A phenylalanine on one strand of the target offers a binder two holds at once: a ring to lean against and a backbone to hydrogen-bond with. The target is an iron-sulfur cluster assembly accessory protein from Pseudomonadota, and its partner here is a helical minibinder of 70 residues. All structures and binding effects below come from computation rather than measurement.

Target sequence: MFSLTTNAATRIRQAAVEGGMEELALRVAARREADGSITYGMGFDEAHDGEHPALLSDGVTVLIATASQPLLQDTELDFVELEPGQYGFVFVPQAVQATAPTTRRGGCGGCGGGSCGTGSSC

Starting binder: MSFEEAKRKIEEWFERNLDDERARRLKYGLILQFENLRGEQIRNGISEEEAVRKLRSWARDFVPEYFEEQ

This is the structural model for those sequences.
């Protein structure tokens, strides 16, 4: 599922307060480009009639369109210092490398396989 | 055109073409998206030209009336 860190939520709330938009939700979108990359977008928006929040976190209501949801699975939005004095949002996949229920792929070549699925390595 | 210049031109378009309340609201959403794409530049290595293209695409997605003046 999609998640926000406290840092990201705080930045989003700060912008909402400054713009007088505390009642609006954060709309997050993702789409896969023709070259295979994913484009992420965010902005303030209202819920459409019958639209349900995907997430409520730290005072932020998040809306995600159905088409965007698969691309945001296991993704976390954070707000971090990217370079000294340069802050920005990042979308970070939260995929667990060692989900080894029974696959034989092993953990070294593409993550998977049963032999690496136990213990805290990786 | 630089990524910062692209942001400024979109802000100016909002101020010229939308009422003050809507322009203000969109300005703050634009600020968040600008910070998002800066993160993509640094973390994912997207080019400045690609960041500009993505910012303009965002403007079209969130503002149906938006059009590029150039």
């Amino acid at each position: 599922m999609f998640s926000l860190t406290t840092n990201a939520a705080t930045r989003i709330r700060q912008a909402a307060v400054e713009g007088g938009m505390e009642e609006l939700a954060l709309r997050v979108a993702a789409r896969r480009e023709a070259d295979g990359s994913i484009t992420y977008g965010m902005g303030f928006d209202e819920a459409h009639d019958g639209e349900h929040p995907a997430l409520l976190s730290d005072g932020v209501t998040v809306l995600i369109a159905t088409a965007s949801q698969p691309l945001l699975q296991d993704t976390e939005l954070d707000f971090v210092e990217l370079e000294p004095g340069q802050y920005g949002f990042v979308f970070v996949p939260q995929a667990v490398q060692a989900t080894a229920p029974t696959t034989r792929r092993g953990g070294c070549g593409g993550c998977g396989g049963g032999s690496c699925g136990t213990g805290s390595s990786c | 055109m630089s990524f910062e210049e692209a942001k400024r031109k979109i802000e100016e378009w909002f101020e010229r073409n939308l009422d003050d309340e809507r322009a203000r609201r969109l300005k703050y959403g634009l600020i968040l998206q600008f910070e998002n794409l800066r993160g993509e530049q640094i973390r994912n290595g997207i080019s400045e030209e690609e960041a500009v293209r993505k910012l303009r695409s965002w403007a079209r997605d969130f503002v149906p009336e938006y059009f590029e003046e150039q």

That phenylalanine is target F89. Target residues are always marked as such, and all others belong to the binder. Each design alters the incumbent, the best design so far, and is compared with it.

## Design 1

Problem: On helix 2, N36 hydrogen-bonds to the backbone of target Y40 and touches target M42 and F91, while I42 rests on target L82 and E83. Is N36I with I42Y a predicted upgrade?

Solution: No, it's a sideways move, and the starting binder stays. I36 loses the hydrogen bond but adds target G41 and F89, and Y42 keeps the same partners. Extra packing may offset the lost bond.

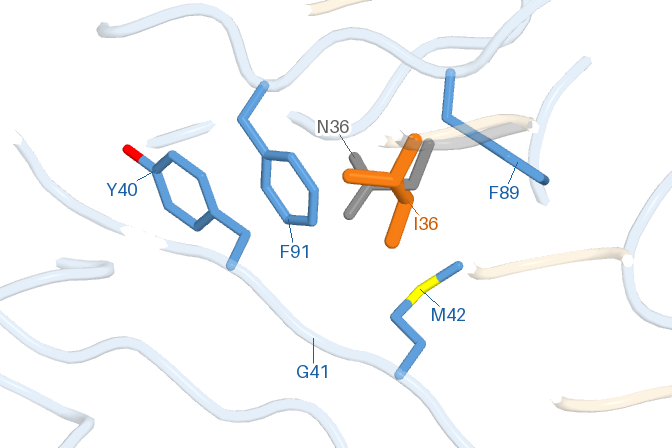
N36I beside target Y40, G41, M42, F89 and F91, with the old side chain gray, the new one orange and target residues blue. Only one of the repeated predictions is pictured each time, with dashes for its possible hydrogen bonds; the description keeps to bonds found in a majority of the models.

## Design 2

Problem: On helix 3, S57 hydrogen-bonds to target R31, and D61 forms a salt bridge with it. Gain, loss or no change from S57E with D61E?

Solution: No change is predicted, so neither is kept. Both glutamates pair with target R31, but a second acid on one arginine may add little.

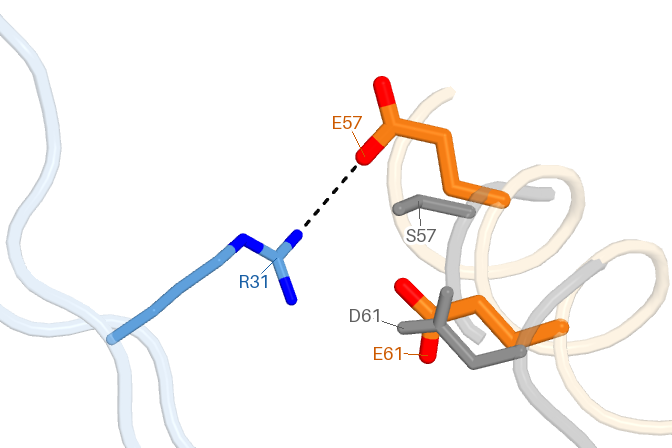
S57E and D61E beside target R31.

## Design 3

Problem: I42V trims the side chain lying against target L82 and E83. Does predicted binding drop?

Solution: No, it holds steady, and the incumbent remains. V42 keeps target L82 and lets go of target E83, which suggests that the latter contact is dispensable.

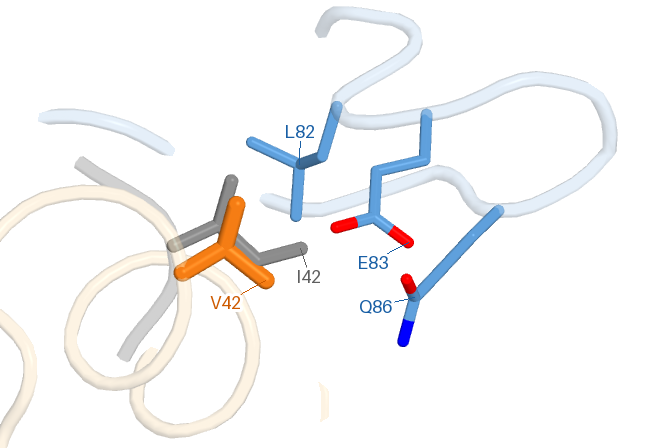
I42V with target L82, E83 and Q86.

## Design 4

Problem: On helix 2, R24 hydrogen-bonds to the backbone of target G19, and Q33 to that of target Y40 and M42. How would R24S with Q33W change the interaction?

Solution: It would weaken it greatly, by prediction, and both are dropped. S24 keeps its bond, whereas W33 lies against target Y40 and G41 without either of glutamine's. Nearby L32 and E35 also lose some packing. The bulky ring may crowd the strand, though its effect is not isolated.

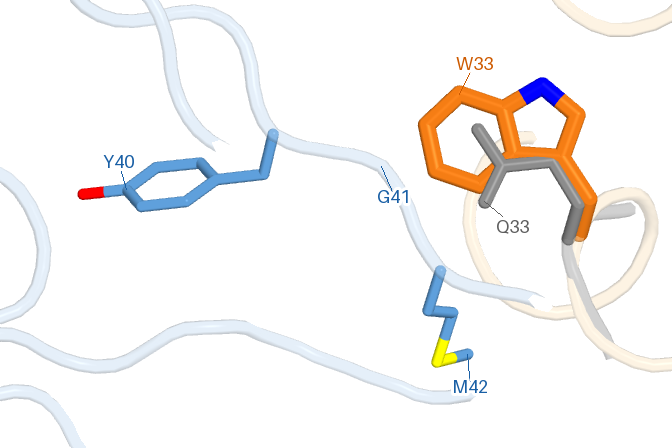
Q33W with target Y40, G41 and M42.

## Design 5

Problem: R24Q and Q33S replace the same two backbone-binding residues. Is predicted binding stronger or weaker?

Solution: Neither; it is about equal, and the incumbent stands. Q24 still bonds to target G19 and S33 to target M42, although positions 33 and 36 both lose their bonds to target Y40. A small polar residue seems adequate at 33.

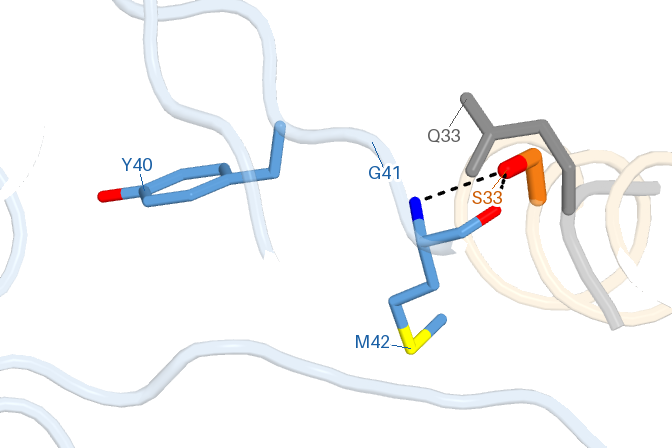
Q33S with target Y40, G41 and M42.

## Design 6

Problem: On helix 2, R38 only grazes target L82 and Q86, and E40 hardly reaches target I38 and Y40. What happens to binding with R38L and E40M?

Solution: Binding is predicted to improve, and this becomes the incumbent. L38 settles against target Q86, and M40 against target T39 and Y40. Among other shifts, K54 gains a salt bridge to target E33 while D61 loses its own. Nonpolar side chains probably cover these strands better than charged ones, but the credit cannot be divided.

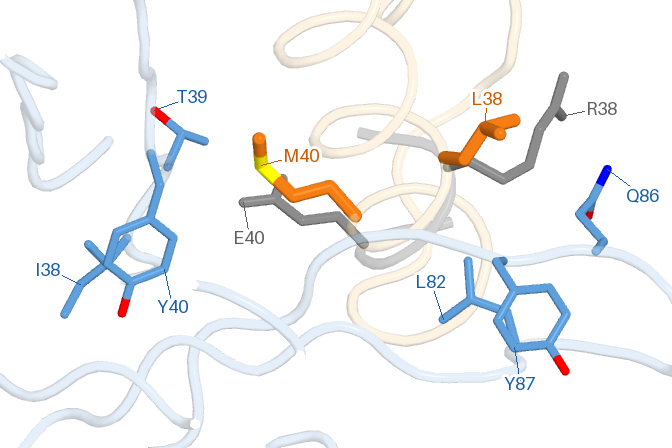
R38L and E40M among target I38, T39, Y40, L82, Q86 and Y87.

## Design 7

Problem: I31 on helix 2 brushes target R11, and M40 covers target T39 and Y40. Is I31D with M40W an upgrade?

Solution: No, it's a predicted downgrade and is discarded. D31 forms no salt bridge with target R11, and W40 loses target Y40. A rigid ring may fit less well than flexible methionine, and aspartate may also destabilize the helix.

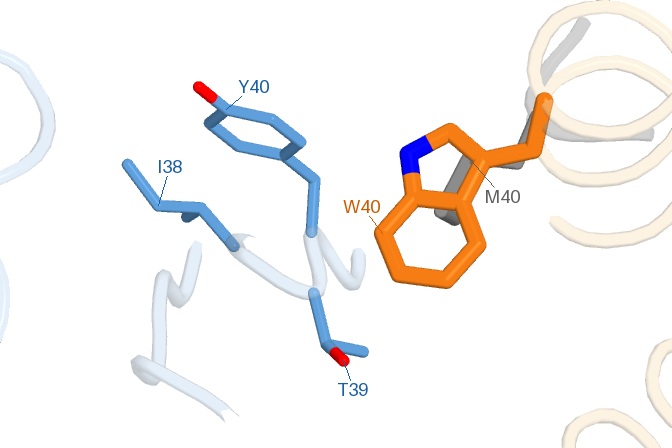
M40W with target I38, T39 and Y40.

## Design 8

Problem: Y28 on helix 2 lies along a helix at target A15, E18 and G19, while F62 on helix 3 covers target G43. Gain, loss or no change from Y28W with F62Q?

Solution: A predicted loss, so the incumbent stays. W28 keeps the same partners, but Q62 leaves target G43 and only skims target F44. Uncovering the glycine may be the cost, though tryptophan could contribute.

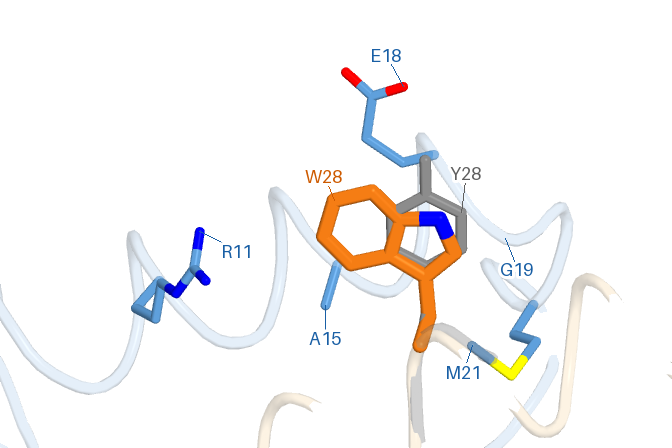
Y28W with target R11, A15, E18, G19 and M21.

## Design 9

Problem: Neither E21 on helix 2 nor V52 on helix 3 has a lasting contact with the target. Judge E21R with V52I: does predicted binding drop?

Solution: No, it climbs, and both changes carry forward. R21 just reaches target E23, and I52 makes no regular contact. The contacts do not explain the gain, although a friendlier charge near target E23 or better packing within the binder might.

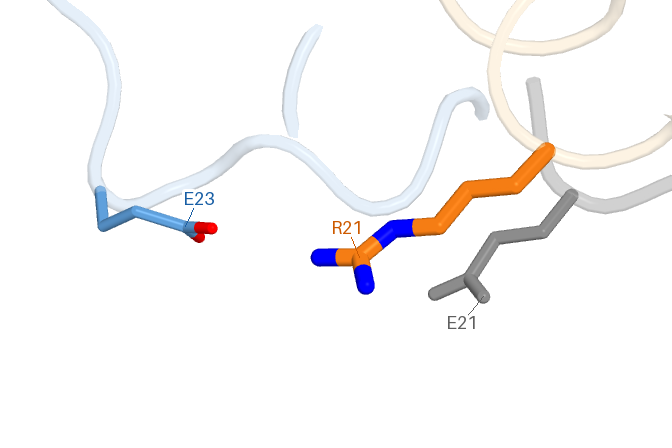
E21R near target E23.

## Design 10

Problem: Q41 on helix 2 also lacks a consistent target partner. How would Q41R change the interaction?

Solution: It would weaken the modelled interaction, so Q41 stays. R41 finds no partner either, and distant R25 loses a bond to the backbone of target G20. The local contacts give no clear reason.

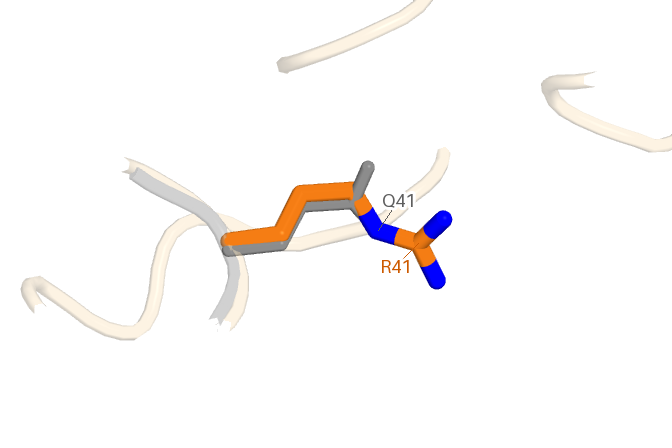
Q41R, with no target residue close enough to draw.

## Design 11

Problem: I42A cuts the side chain touching target L82 and E83 down to a methyl group. Is predicted binding stronger or weaker?

Solution: Much weaker, and I42 is retained. A42 still touches target L82, but R43 no longer does, and L32 loses target I12. Since valine is tolerated in an earlier background, this position probably needs a minimum of nonpolar bulk.

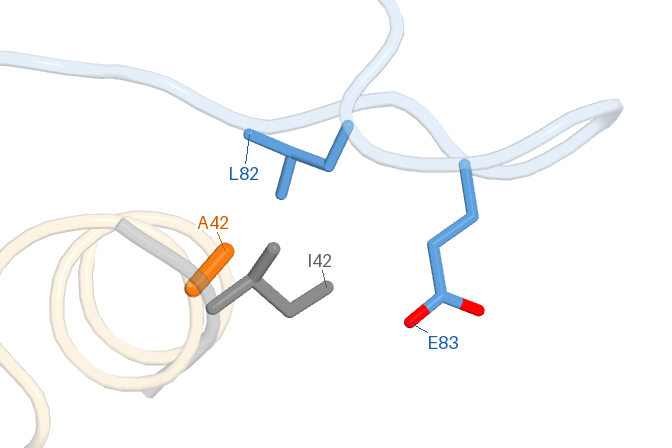
I42A with target L82 and E83.

## Design 12

Problem: N44, late in helix 2, makes no stable contact with the target. What happens when the binder carries N44Q?

Solution: Predicted binding improves, giving a new incumbent. Q44 hydrogen-bonds to the backbone of target I38. One extra methylene apparently brings the same amide group within reach.

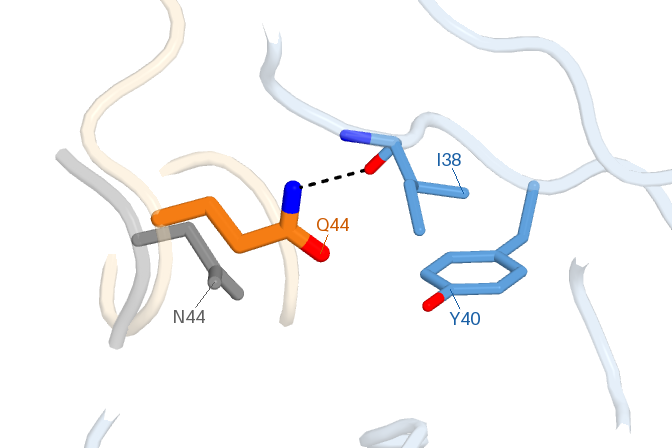
N44Q with target I38 and Y40.

## Design 13

Problem: N36 bonds to the backbone of target Y40 and touches target M42, while R43 on helix 2 lies across target L82 and V90. Is N36L with R43Y an upgrade?

Solution: No, it's a computed downgrade, and neither is adopted. L36 touches more of the target, including target F89 and F91, but loses the hydrogen bond. Y43 keeps arginine's partners. Design 1 loses that bond without harm, so side-chain shape at either position may matter.

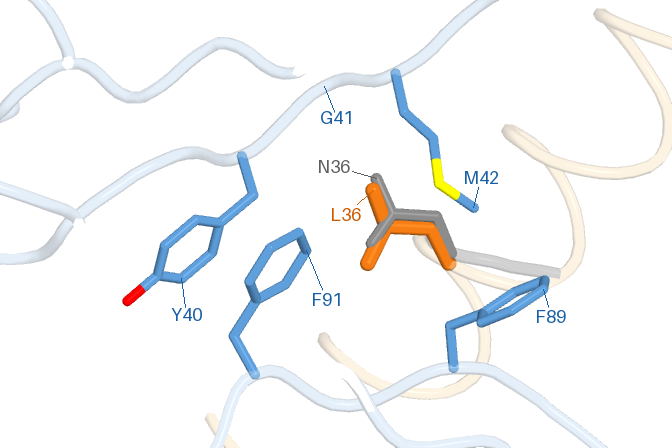
N36L with target Y40, G41, M42, F89 and F91.

## Design 14

Problem: R43 spans target L82 and V90, and Q44 bonds to target I38. Gain, loss or no change from R43K with Q44N?

Solution: A loss is predicted, and the incumbent holds. K43 keeps only target V90, and N44 loses the bond. Undoing Design 12 could be explanation enough, so lysine's share is unknown.

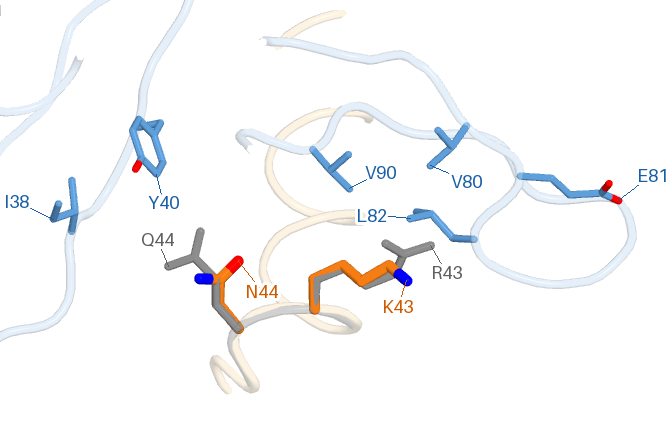
R43K and Q44N with target I38, Y40, V80, E81, L82 and V90.

## Design 15

Problem: In the incumbent, R25 on helix 2 bonds to the backbone of target G20, leans on target M21 and forms a salt bridge with target E23. Judge R25L: does predicted binding drop?

Solution: Yes, it drops steeply, so R25 stays. L25 touches target M21 and L24 but makes neither polar link, and Q44 loses its bond too. This loop seems to suit arginine, which combines a greasy stem with a charged, hydrogen-donating tip.

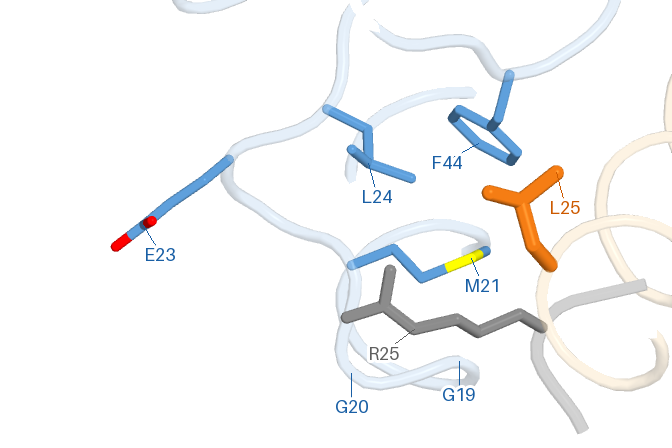
R25L with target G19, G20, M21, E23, L24 and F44.

## Design 16

Problem: R25 holds that loop, and Y28 meets target A15, E18 and G19. How would R25L with Y28V change the interaction?

Solution: It would be expected to weaken it severely, and the pair is rejected. L25 again lacks the polar links, while V28 touches target A15, M21 and F44. R25L alone is very costly, so valine evidently offers no rescue.

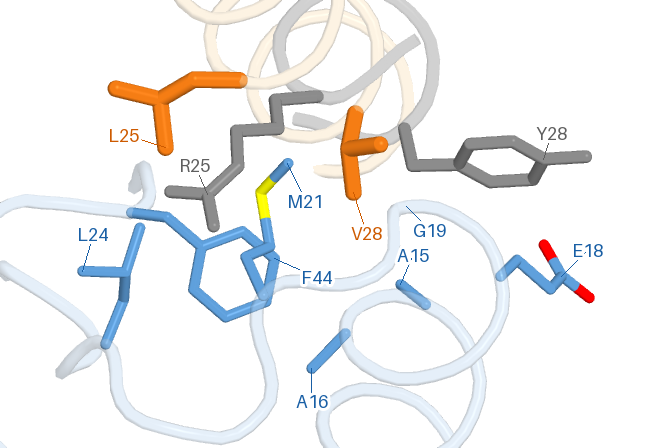
Y28V and R25L with target A15, A16, E18, G19, M21, L24 and F44.

## Design 17

Problem: M40 sits on target T39 and Y40, and R43 on target L82 and V90. With M40Y and R43M, is predicted binding stronger or weaker?

Solution: Far weaker, leaving the incumbent in place. The binder cannot be placed reliably on the target, so there are no contacts to interpret. Design 7 also hints that rings fit poorly at 40, but neither design isolates that change.

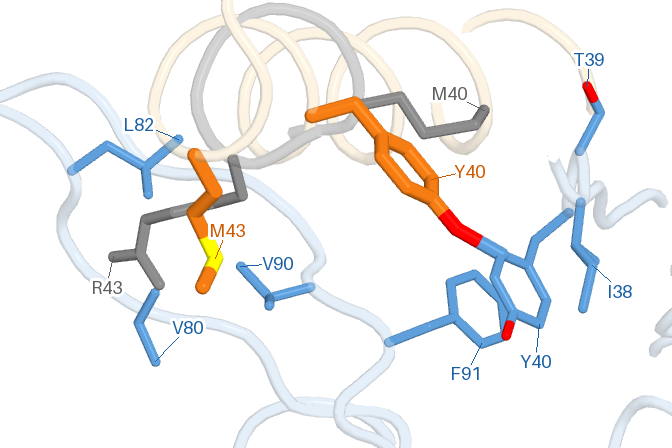
M40Y and R43M with target I38, T39, Y40, V80, L82, V90 and F91.

## Design 18

Problem: R25 engages target G20, M21 and E23, and N36 engages target Y40 and M42. What happens with R25W and N36M?

Solution: Predicted binding deteriorates sharply, and neither is kept. W25 rests on target M21 and L24, and M36 on target Y40, M42, F89 and F91, while M40 loses its packing. Both changes trade polar links for nonpolar contact, which probably fails to compensate.

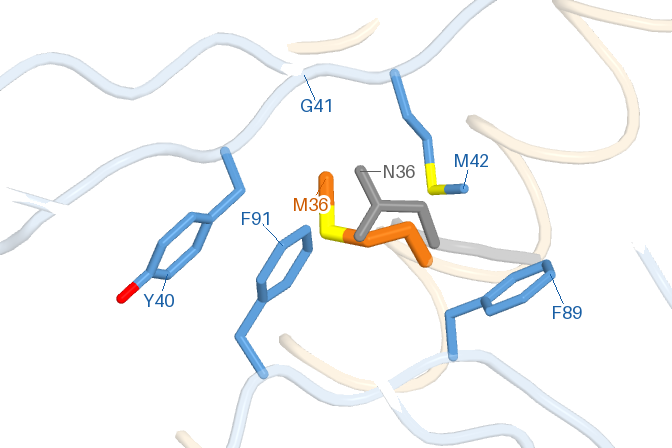
N36M with target Y40, G41, M42, F89 and F91.

## Design 19

Problem: E35 on helix 2 forms a salt bridge with target R11, touches target F79 and F89, and bonds backbone to backbone with target F89. L38 meets target Q86. Is E35A with L38I an upgrade?

Solution: No, it's a large predicted downgrade and is set aside. A35 keeps its hold on target F89 but loses target R11 and F79. I38 merely grazes target L82 and Y87. The missing salt bridge is a plausible cause, though isoleucine's branching may also hurt.

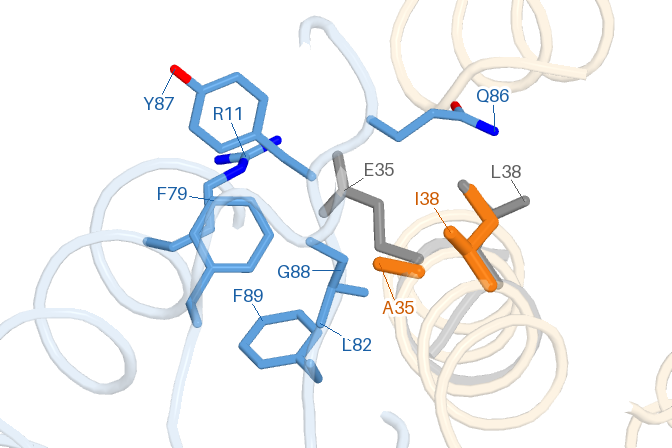
E35A and L38I with target R11, F79, L82, Q86, Y87, G88 and F89.

## What the target wants

The best overall is Design 12, which carries E21R, R38L, E40M, N44Q and V52I. It is predicted to bind far better than the start, with a confidently modelled interface.

Final binder: MSFEEAKRKIEEWFERNLDDRRARRLKYGLILQFENLLGMQIRQGISEEEAIRKLRSWARDFVPEYFEEQ

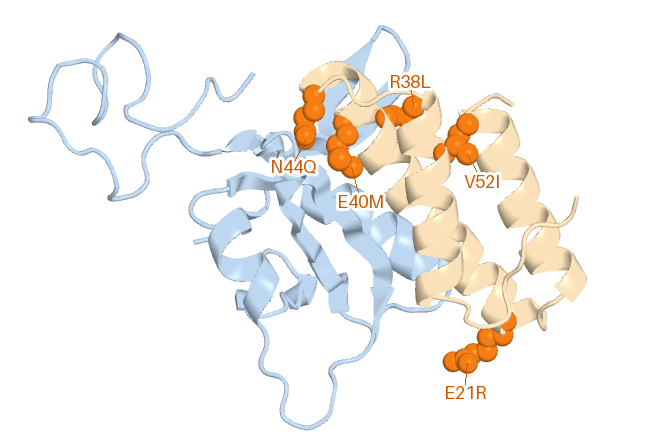
The final complex, with the target pale blue, the binder pale orange and side chains that differ from the start as orange spheres.

The predictions favor an interface carried mainly by helix 2. The clearest preferences, from single changes, are arginine at 25 for the loop around target E23, a nonpolar side chain larger than alanine at 42 for target L82, and glutamine at 44 for the backbone of target I38.

Paired changes support, less directly, leucine at 38, methionine at 40, a polar residue at 33, glutamate at 35 facing target R11, and R21 together with I52. Y28, L32 and F62 supply further packing in the model, while N36 and W58 hydrogen-bond to the target's backbone.

The predictions argue against leucine at 25, arginine at 41 and alanine at 42, and more tentatively against large rings at 33 or 40. They favor adding nonpolar surface where charged side chains make little contact, while preserving the polar links at 25, 35 and 44.